# Mutating an antibody Fv against a PhzF family protein

The target is a PhzF family phenazine biosynthesis protein from a Verrucomicrobiota bacterium.

Target sequence: MGKRTYEFVQLDVFTRTPLTGNPLAVFTDARGLSDGEMQALAREMNLSETTFILPRERATEARAGKQVRIFTVAEELPFAGHPTLGTALYLYNLRSDRGLKTTDEIVLDLKAGRIPVRFAADSEKSGP

Starting Fv, with heavy (HC) and light (LC) chains each numbered sequentially: VH: EVQLVESGGGLVQPGKSLKLSCEASGFTFSDYWMHWVRQAPGRGLESVAYILVDGISTKYADAVKGRFTVSRDNAKNLLFLQMNILKSEDTAMYYCARAGLAMDYWGQGTMVTVSS VL: DIQMTQSPSSLPASLGDRVTINCQASQDIRKELNWYQQKPGKAPKLLIYYASLLADGVPSRFSGSGSGRDSSFTISSLESEDIGSYYCQQFYLGSFTFGPGTKLEIK

Computed backbone of the complex, before any changes:
């Protein structure tokens, strides 16, 4: 009754450059987490970055995009390239798995601002 | 069509102030953070300042901290750069740019010349 | 602060040449790097973002690669319209720094 469960995926945002790899943790529904709790979870994950997706009403998301917050182990970032692309890729692939490939664009709503991310039809082969 | 138009440049004496403006059109200005980037004559590009969509979160290059202030008016689609205590080193073309994963749209710039 | 260098600083080349410009960061910036072209008297124009992704409307003869500290930009076959200066720019963790630029000239 007092326990809360939050699911996450860990993505290997793999580059084609040898000796590089940068895993990203993505909490897929972080509604109900406080700022301090998100920071504590990012610290526990101990990765370069951890992102938190905060789902909103369909009409709001159609207008503003998916709300996402980005944390390092030490602090929240209003924007970072790697976690933005990784989280967008997760969302893009989720839509593809459900047969919803009508657009090649995922829009994230970050603290810094709105970030449209576009994908080619074969983006899963190119990484990140 | 995305357009960014800078204005307010000119010739000014050291120690004086100048305020630059950038008028945005063709996109929802309040959704994007914005940059000021400068280029001294014959020199490379230098990031000056940026301001996030909240109009509060800002960052400045060390060379301008305490002298320059970036601000925005989201209702009027305007970005500003207040430049105080101008120095000859501030002589440059000043560009505004829309931010994201990159600076994808730039204005044509406004020239600031600081000379006695 | 992350310092950026570019080599060469000036690059004379012939039409049809394959041209490569290198950019090096003072620390690991992953793939968080962009490339811009600036023609004389014009504003910069985005060519490549996130190390290797082509911006809209940019010809396929332009490409980028690299990660970590080392990145490169390539024009597969130089055209006369490619004259100008080329700048790399890192954006790692909300820091923004341009490289010093490479001036590309047709000899």
């Amino acid at each position: 009754m007092g326990k809360r469960t939050y699911e996450f995926v860990q993505l290997d945002v793999f580059t084609r450059t040898p000796l590089t790899g940068n895993p990203l943790a993505v909490f897929t529904d972080a509604r109900g987490l406080s700022d301090g709790e998100m920071q504590a979870l990012a610290r526990e994950m101990n990765l370069s970055e951890t992102t938190f997706i905060l789902p909103r009403e369909r009409a709001t998301e159609a207008r503003a995009g998916k709300q996402v917050r980005i944390f390092t182990v030490a602090e929240e970032l209003p924007f970072a390239g790697h976690p933005t692309l990784g989280t967008a890729l997760y969302l893009y692939n989720l839509r593809s798995d459900r047969g919803l490939k009508t657009t090649d664009e995922i829009v994230l709503d970050l603290k810094a601002g709105r970030i449209p991310v576009r994908f080619a039809a074969d983006s899963e082969k190119s990484g990140p | 069509e995305v357009q960014l138009v800078e204005s307010g440049g000119g010739l000014v004496q050291p120690g004086k102030s100048l305020k630059l403006s950038c008028e945005a059109s063709g996109f929802t200005f309040s959704d994007y953070w914005m940059h000021w980037v400068r280029q001294a004559p014959g020199r490379g590009l230098e990031s000056v300042a940026y301001i996030l969509v909240d109009g509060i979160s800002t960052k400045y290059a060390d060379a301008v901290k305490g002298r320059f202030t970036v601000s925005r008016d989201n209702a009027k689609n305007l970005l500003f750069l207040q430049m105080n205590i101008l120095k000859s080193e501030d002589t440059a073309m000043y560009y505004c740019a829309r931010a994201g994963l990159a600076m994808d749209y730039w204005g044509q710039g406004t020239m600031v010349t600081v000379s006695s | 602060d992350i310092q950026m260098t570019q080599s060469p600083s000036s690059l004379p080349a012939s039409l049809g040449d394959r041209v490569t410009i290198n950019c090096q960061a003072s620390q690991d910036i992953r793939k968080e790097l962009n490339w811009y072209q600036q023609k004389p008297g014009k504003a910069p124009k985005l060519l490549i973002y996130y190390a290797s992704l082509l911006a809209d409307g940019v010809p396929s003869r332009f490409s980028g690669s690299g990660s970590g500290r080392d990145s490169s930009f390539t024009i597969s076959s130089l055209e006369s319209e490619d004259i100008g200066s080329y700048y790399c720019q890192q954006f790692y963790l909300g820091s923004f720094t341009f490289g010093p630029g490479t001036k590309l000239e047709i000899k």

All structures and binding changes described here are computed predictions, not measurements.

## 1. HC V53→Q

The thing to know about HC V53→Q is that it greatly weakens the predicted interaction. This CDR-H2 valine rests against target A112 and G113, a loop stretch that is mostly backbone. With glutamine the complex cannot be modelled reliably, so we can only infer that a longer, polar side chain fits poorly in such close quarters. Valine stays.

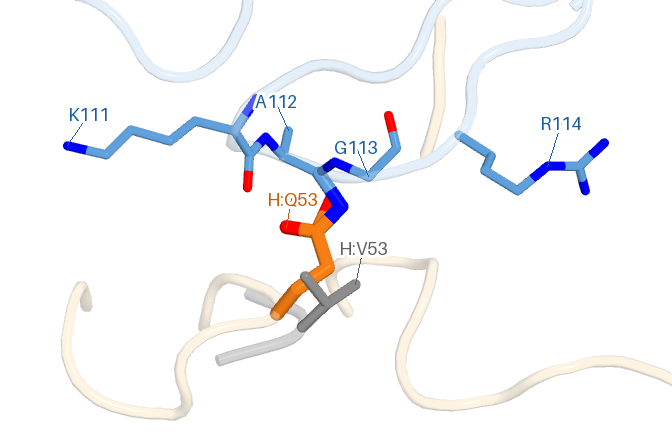
HC V53→Q beside target K111, A112, G113 and R114, with the old side chain gray, the new one orange and target residues blue. Here and below, any dashes link polar atoms that lie close in one sampled model; only those that persist from model to model count as bonds in the text.

## 2. HC D31→L / LC Y50→S / LC F91→I

With HC D31→L / LC Y50→S / LC F91→I, engagement with the target is expected to remain steady. In CDR-H1, leucine gives up the aspartate's salt bridge to target R114 but keeps the packing and backbone hydrogen bond. LC Y50 lay across target G81, H82 and L85, whereas serine meets target F14. LC position 91 shifts from target G81 to F79.

New contacts elsewhere may offset the losses: HC Y32 meets target R114, LC K31 meets target F14, and HC V53 forms a backbone hydrogen bond with target A112. The starting design remains the best so far.

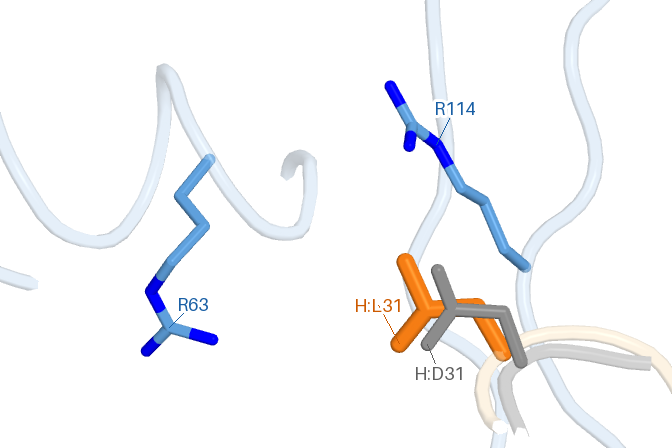
HC D31→L with target R63 and R114.

## 3. HC G100→T / HC M103→L / LC L93→V

For HC G100→T / HC M103→L / LC L93→V, the call on predicted binding is favorable. In CDR-H3, G100 only grazed target I115, and threonine adds a small branched side chain that settles against it. HC position 103 has no lasting target contact before or after. In CDR-L3, valine loses the leucine's faint contacts with target E49 and L77.

Filling space beside target I115 is a plausible explanation, but the mutations arrive together and none can take sole credit. All three are carried forward.

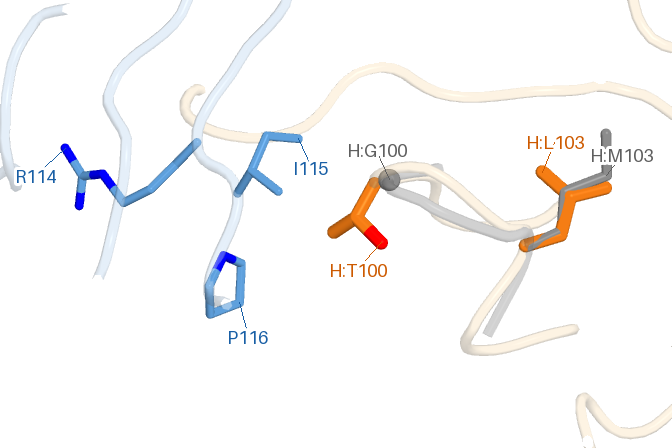
HC G100→T / HC M103→L with target R114, I115 and P116.

## 4. LC F91→N

Here we examine LC F91→N, and modelled binding is enhanced. The CDR-L3 phenylalanine leaned on target G81, while the smaller, polar asparagine merely brushes target F79. The contacts do not explain the gain, though it suggests that a ring is unnecessary here. This mutant becomes the best design so far.

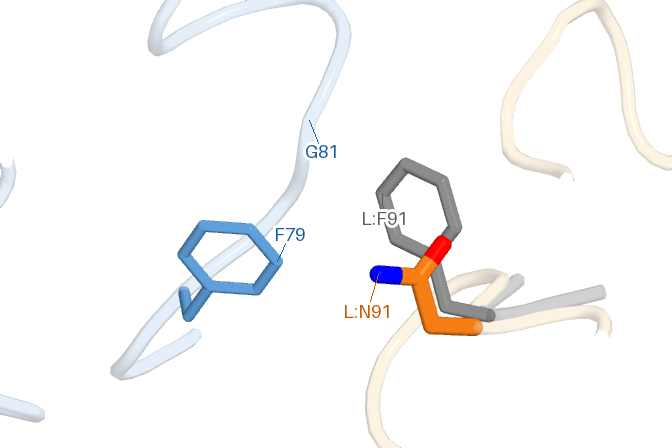
LC F91→N with target F79 and G81.

## 5. HC D31→Q

For predicted binding, HC D31→Q is neutral. Glutamine trades the salt bridge with target R114 for a hydrogen bond, retaining the packing and the backbone-to-backbone bond. The leucine in mutant 2 retained those as well, so placement against the arginine probably matters more than charge. Aspartate is kept.

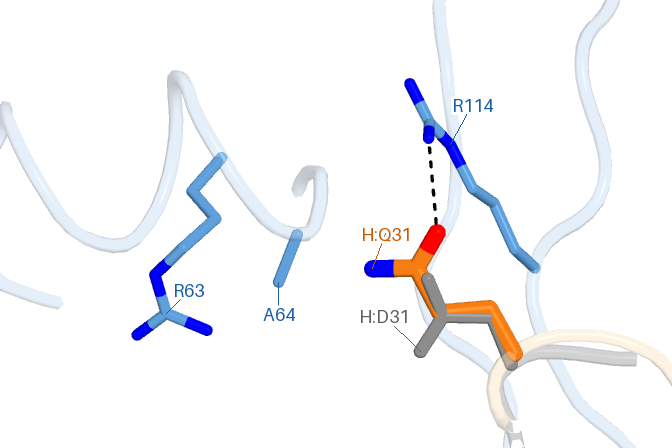
HC D31→Q with target R63, A64 and R114.

## 6. HC T100→M

What matters about HC T100→M is that it sharply weakens the modelled interaction. In the best design so far, this threonine sits against target P116, on a strand. The methionine mutant gives no trustworthy structure to inspect. Since glycine and threonine are both accommodated, the space may simply be too shallow for a long side chain. Threonine stays.

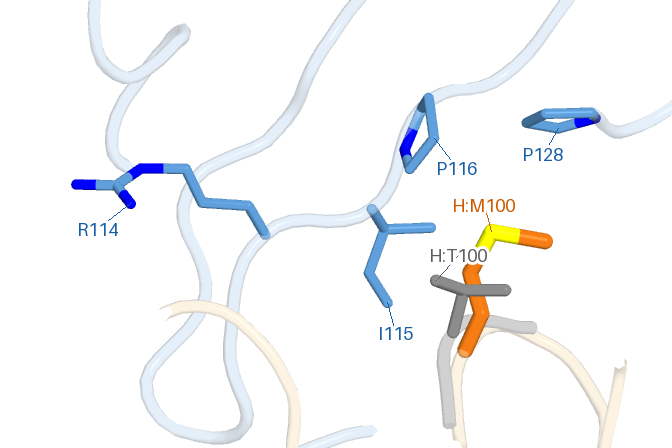
HC T100→M with target R114, I115, P116 and P128.

## 7. HC Y32→Q / LC K31→M / LC E32→L

With HC Y32→Q / LC K31→M / LC E32→L, engagement is predicted to fade severely. Beforehand, HC Y32 lies against target R114 and LC K31 skims target F14. LC E32 contacts target G81 and hydrogen-bonds to the backbone of H82, at the start of a helix.

A carboxylate suits the exposed backbone amides of a helix's first turn, and leucine cannot replace that bond. This is one possible cause, but the mutant's placement is uncertain and the three effects cannot be separated. None is kept.

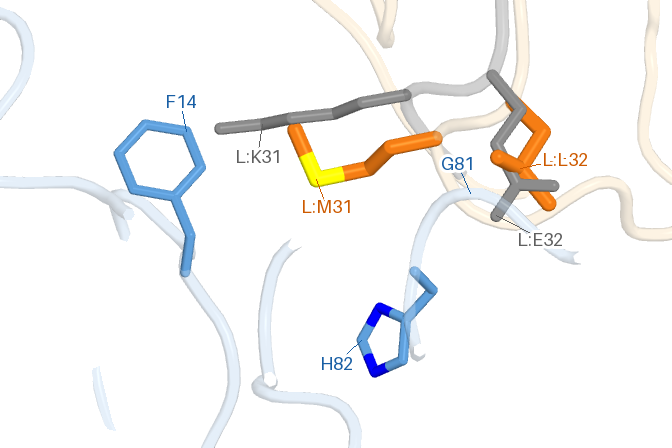
LC E32→L / LC K31→M with target F14, G81 and H82.

## 8. HC Y32→F / HC W33→P / LC Y49→T

The computed verdict on HC Y32→F / HC W33→P / LC Y49→T is strongly unfavorable, and no dependable bound arrangement emerges. HC W33 normally covers target F79 and A112. Proline removes that broad ring and constrains the CDR-H1 backbone, making it the natural suspect.

Phenylalanine preserves the ring that HC Y32 presents to target R114, and framework LC Y49 has no stable target contact, but either mutation could still contribute. All three are dropped.

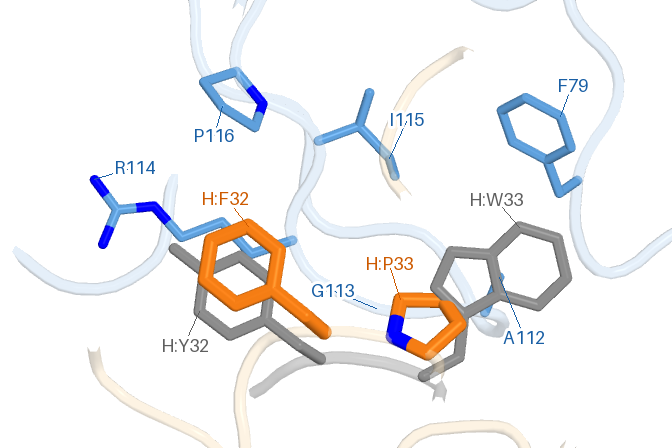
HC W33→P / HC Y32→F with target F79, A112, G113, R114, I115 and P116.

## 9. LC D56→Q

Next comes LC D56→Q, and predicted binding is essentially unaffected. The CDR-L2 aspartate forms a salt bridge with target R118, which glutamine hardly reaches. Meanwhile LC K31 gains a hydrogen bond to the backbone of target F14. Either that compensates or the bridge contributes little. Aspartate remains.

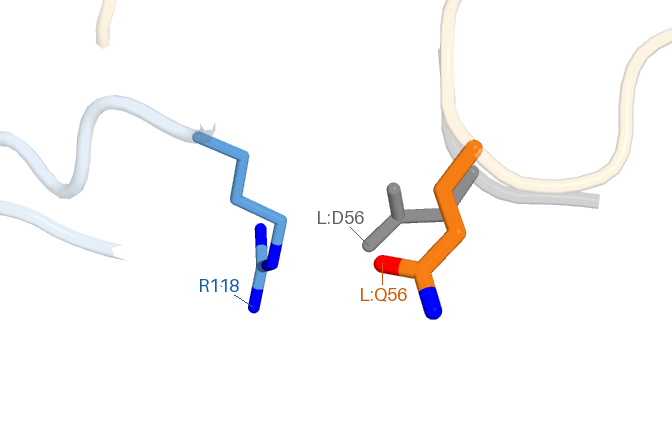
LC D56→Q with target R118.

## 10. LC R30→Y

For modelled binding, LC R30→Y is detrimental. The CDR-L1 arginine pairs with target E49 and rests on target H82. Tyrosine abandons both and lies against target N22 instead. A long, positive side chain seems better matched to this acidic spot than a neutral ring, and arginine is retained.

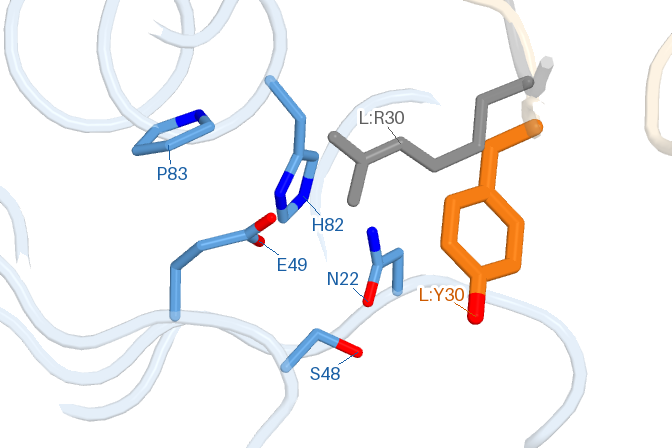
LC R30→Y with target N22, S48, E49, H82 and P83.

## 11. HC W33→F / LC Y50→Q / LC D56→N

The point about HC W33→F / LC Y50→Q / LC D56→N is that it weakens the predicted interaction a great deal. Phenylalanine still meets target F79 and A112, with a smaller ring. LC position 50 keeps target L85 but exchanges H82 for G81, and LC N56 loses the bridge to target R118.

The changes spread: HC L101 leaves target L85 and LC R30 leaves target H82, although LC E32 now lies against that histidine. Replacing both large aromatics may loosen the fit around the helix, but no mutation is isolated, and LC Y50 was replaced without net cost in mutant 2. The set is discarded.

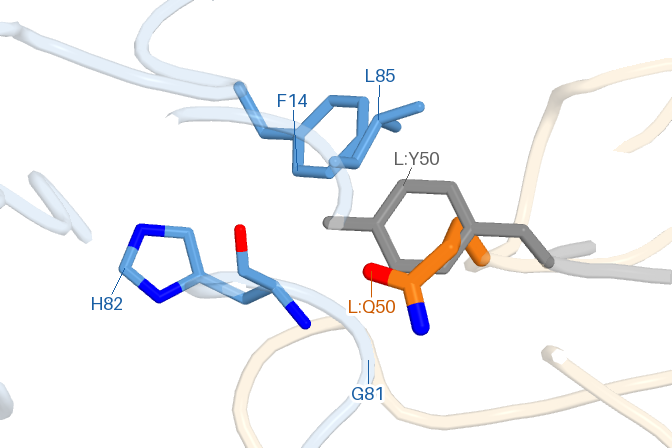
LC Y50→Q with target F14, G81, H82 and L85.

## 12. LC D56→Y

The LC D56→Y mutant's engagement is expected to hold steady. Tyrosine loses the salt bridge to target R118 and finds no lasting contact in return. Together with the glutamine result, this suggests that the bridge is dispensable and that its loss alone is unlikely to explain mutant 11. The best design so far is unchanged.

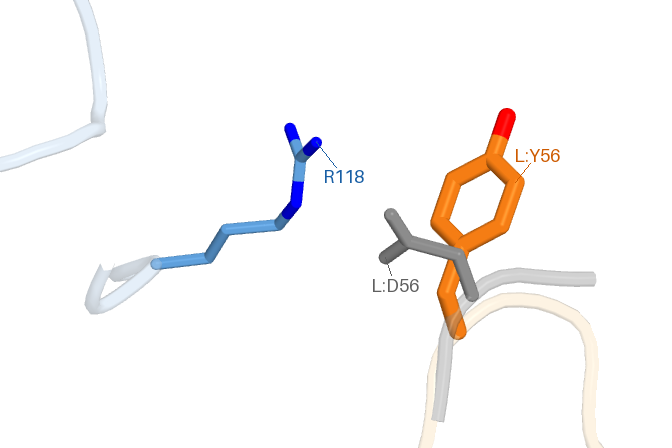
LC D56→Y with target R118.

## 13. HC L101→S

On HC L101→S, the prediction for binding is heavily unfavorable. This CDR-H3 leucine nestles among target F79, T84, L85 and I115, a largely hydrophobic patch where loop, helix and strand meet. Serine makes only glancing contact with target F79, T84, I115 and V117. Small and polar, it probably leaves the patch poorly filled. Leucine stays.

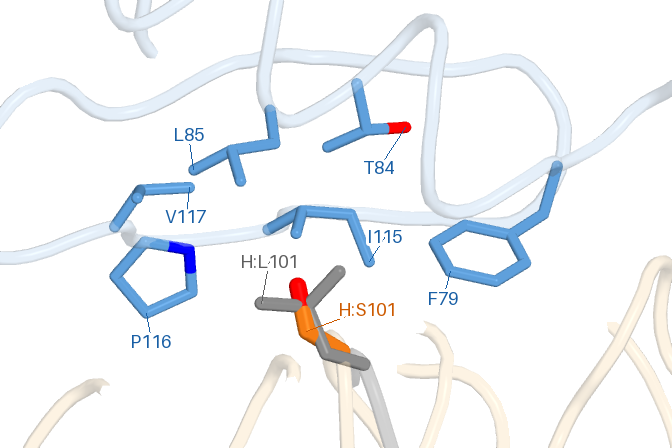
HC L101→S with target F79, T84, L85, I115, P116 and V117.

## 14. LC S95→T

Here the mutation is LC S95→T, and computed binding is enhanced. Neither residue makes steady target contact from this CDR-L3 position, and nearby LC V93 loses a contact it had acquired with target L77. The contacts leave the gain unexplained; threonine's branching might influence the loop's shape, but that is conjecture. The mutation is carried forward.

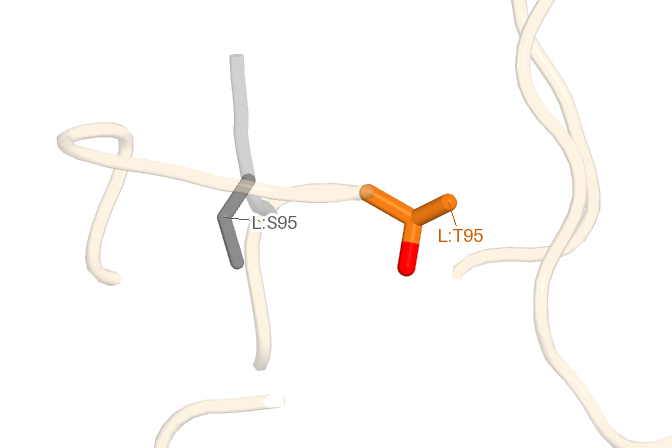
LC S95→T, with the old binder laid onto the new pose and no target residue close enough to draw.

## 15. LC E32→R

For predicted binding, LC E32→R is highly detrimental. The CDR-L1 glutamate sits near the like-charged target E49, so reversing its charge might look attractive. However, it also contacts target G81 and bonds to the backbone of H82. The arginine mutant cannot be placed with confidence, plausibly because a bulky cation cannot accept that hydrogen bond and suits the start of a helix poorly. This agrees with the leucine in mutant 7, and glutamate stays.

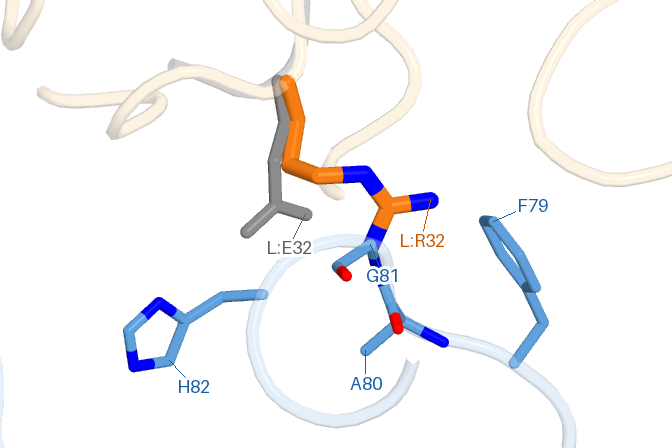
LC E32→R laid onto the earlier design's pose, with target F79, A80, G81 and H82.

## The resulting design and what the target wants

The best design overall is mutant 14, carrying HC G100→T / HC M103→L / LC F91→N / LC L93→V / LC S95→T. Its predicted binding is far better than the starting Fv's.

Final sequence: VH: EVQLVESGGGLVQPGKSLKLSCEASGFTFSDYWMHWVRQAPGRGLESVAYILVDGISTKYADAVKGRFTVSRDNAKNLLFLQMNILKSEDTAMYYCARATLALDYWGQGTMVTVSS VL: DIQMTQSPSSLPASLGDRVTINCQASQDIRKELNWYQQKPGKAPKLLIYYASLLADGVPSRFSGSGSGRDSSFTISSLESEDIGSYYCQQNYVGTFTFGPGTKLEIK

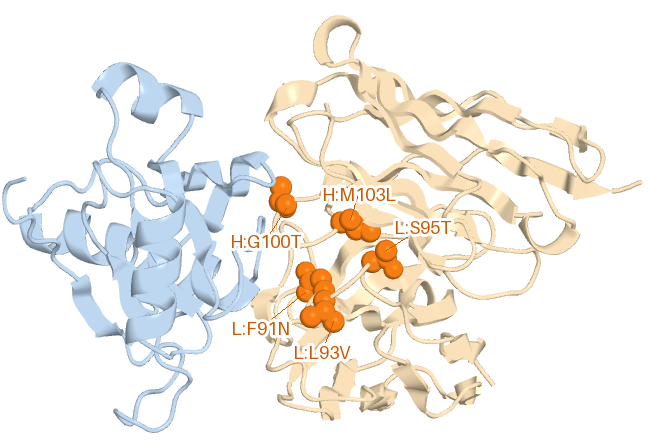
The whole final complex, with the target pale blue, the binder pale orange and side chains that differ from the start as orange spheres.

The predictions favor a hydrophobic side chain at HC 101, filling the patch formed by target F79, T84, L85 and I115. They favor compact residues at HC 53, against target A112 and G113, and at HC 100, against target P116. At the target helix, they prefer glutamate at LC 32 for the H82 backbone, with arginine at LC 30 reaching target E49. Tryptophan at HC 33 also looks worth keeping over target F79 and A112, although that evidence comes only from combined mutations, and the case for LC Y50 is weaker. LC N91 and LC T95 are favored for reasons the contacts do not reveal.

The salt bridges from HC D31 and LC D56 appear negotiable. The changes to avoid, as modelled, are long side chains at HC 53 or HC 100, a small polar residue at HC 101, a neutral ring at LC 30 and charge reversal at LC 32.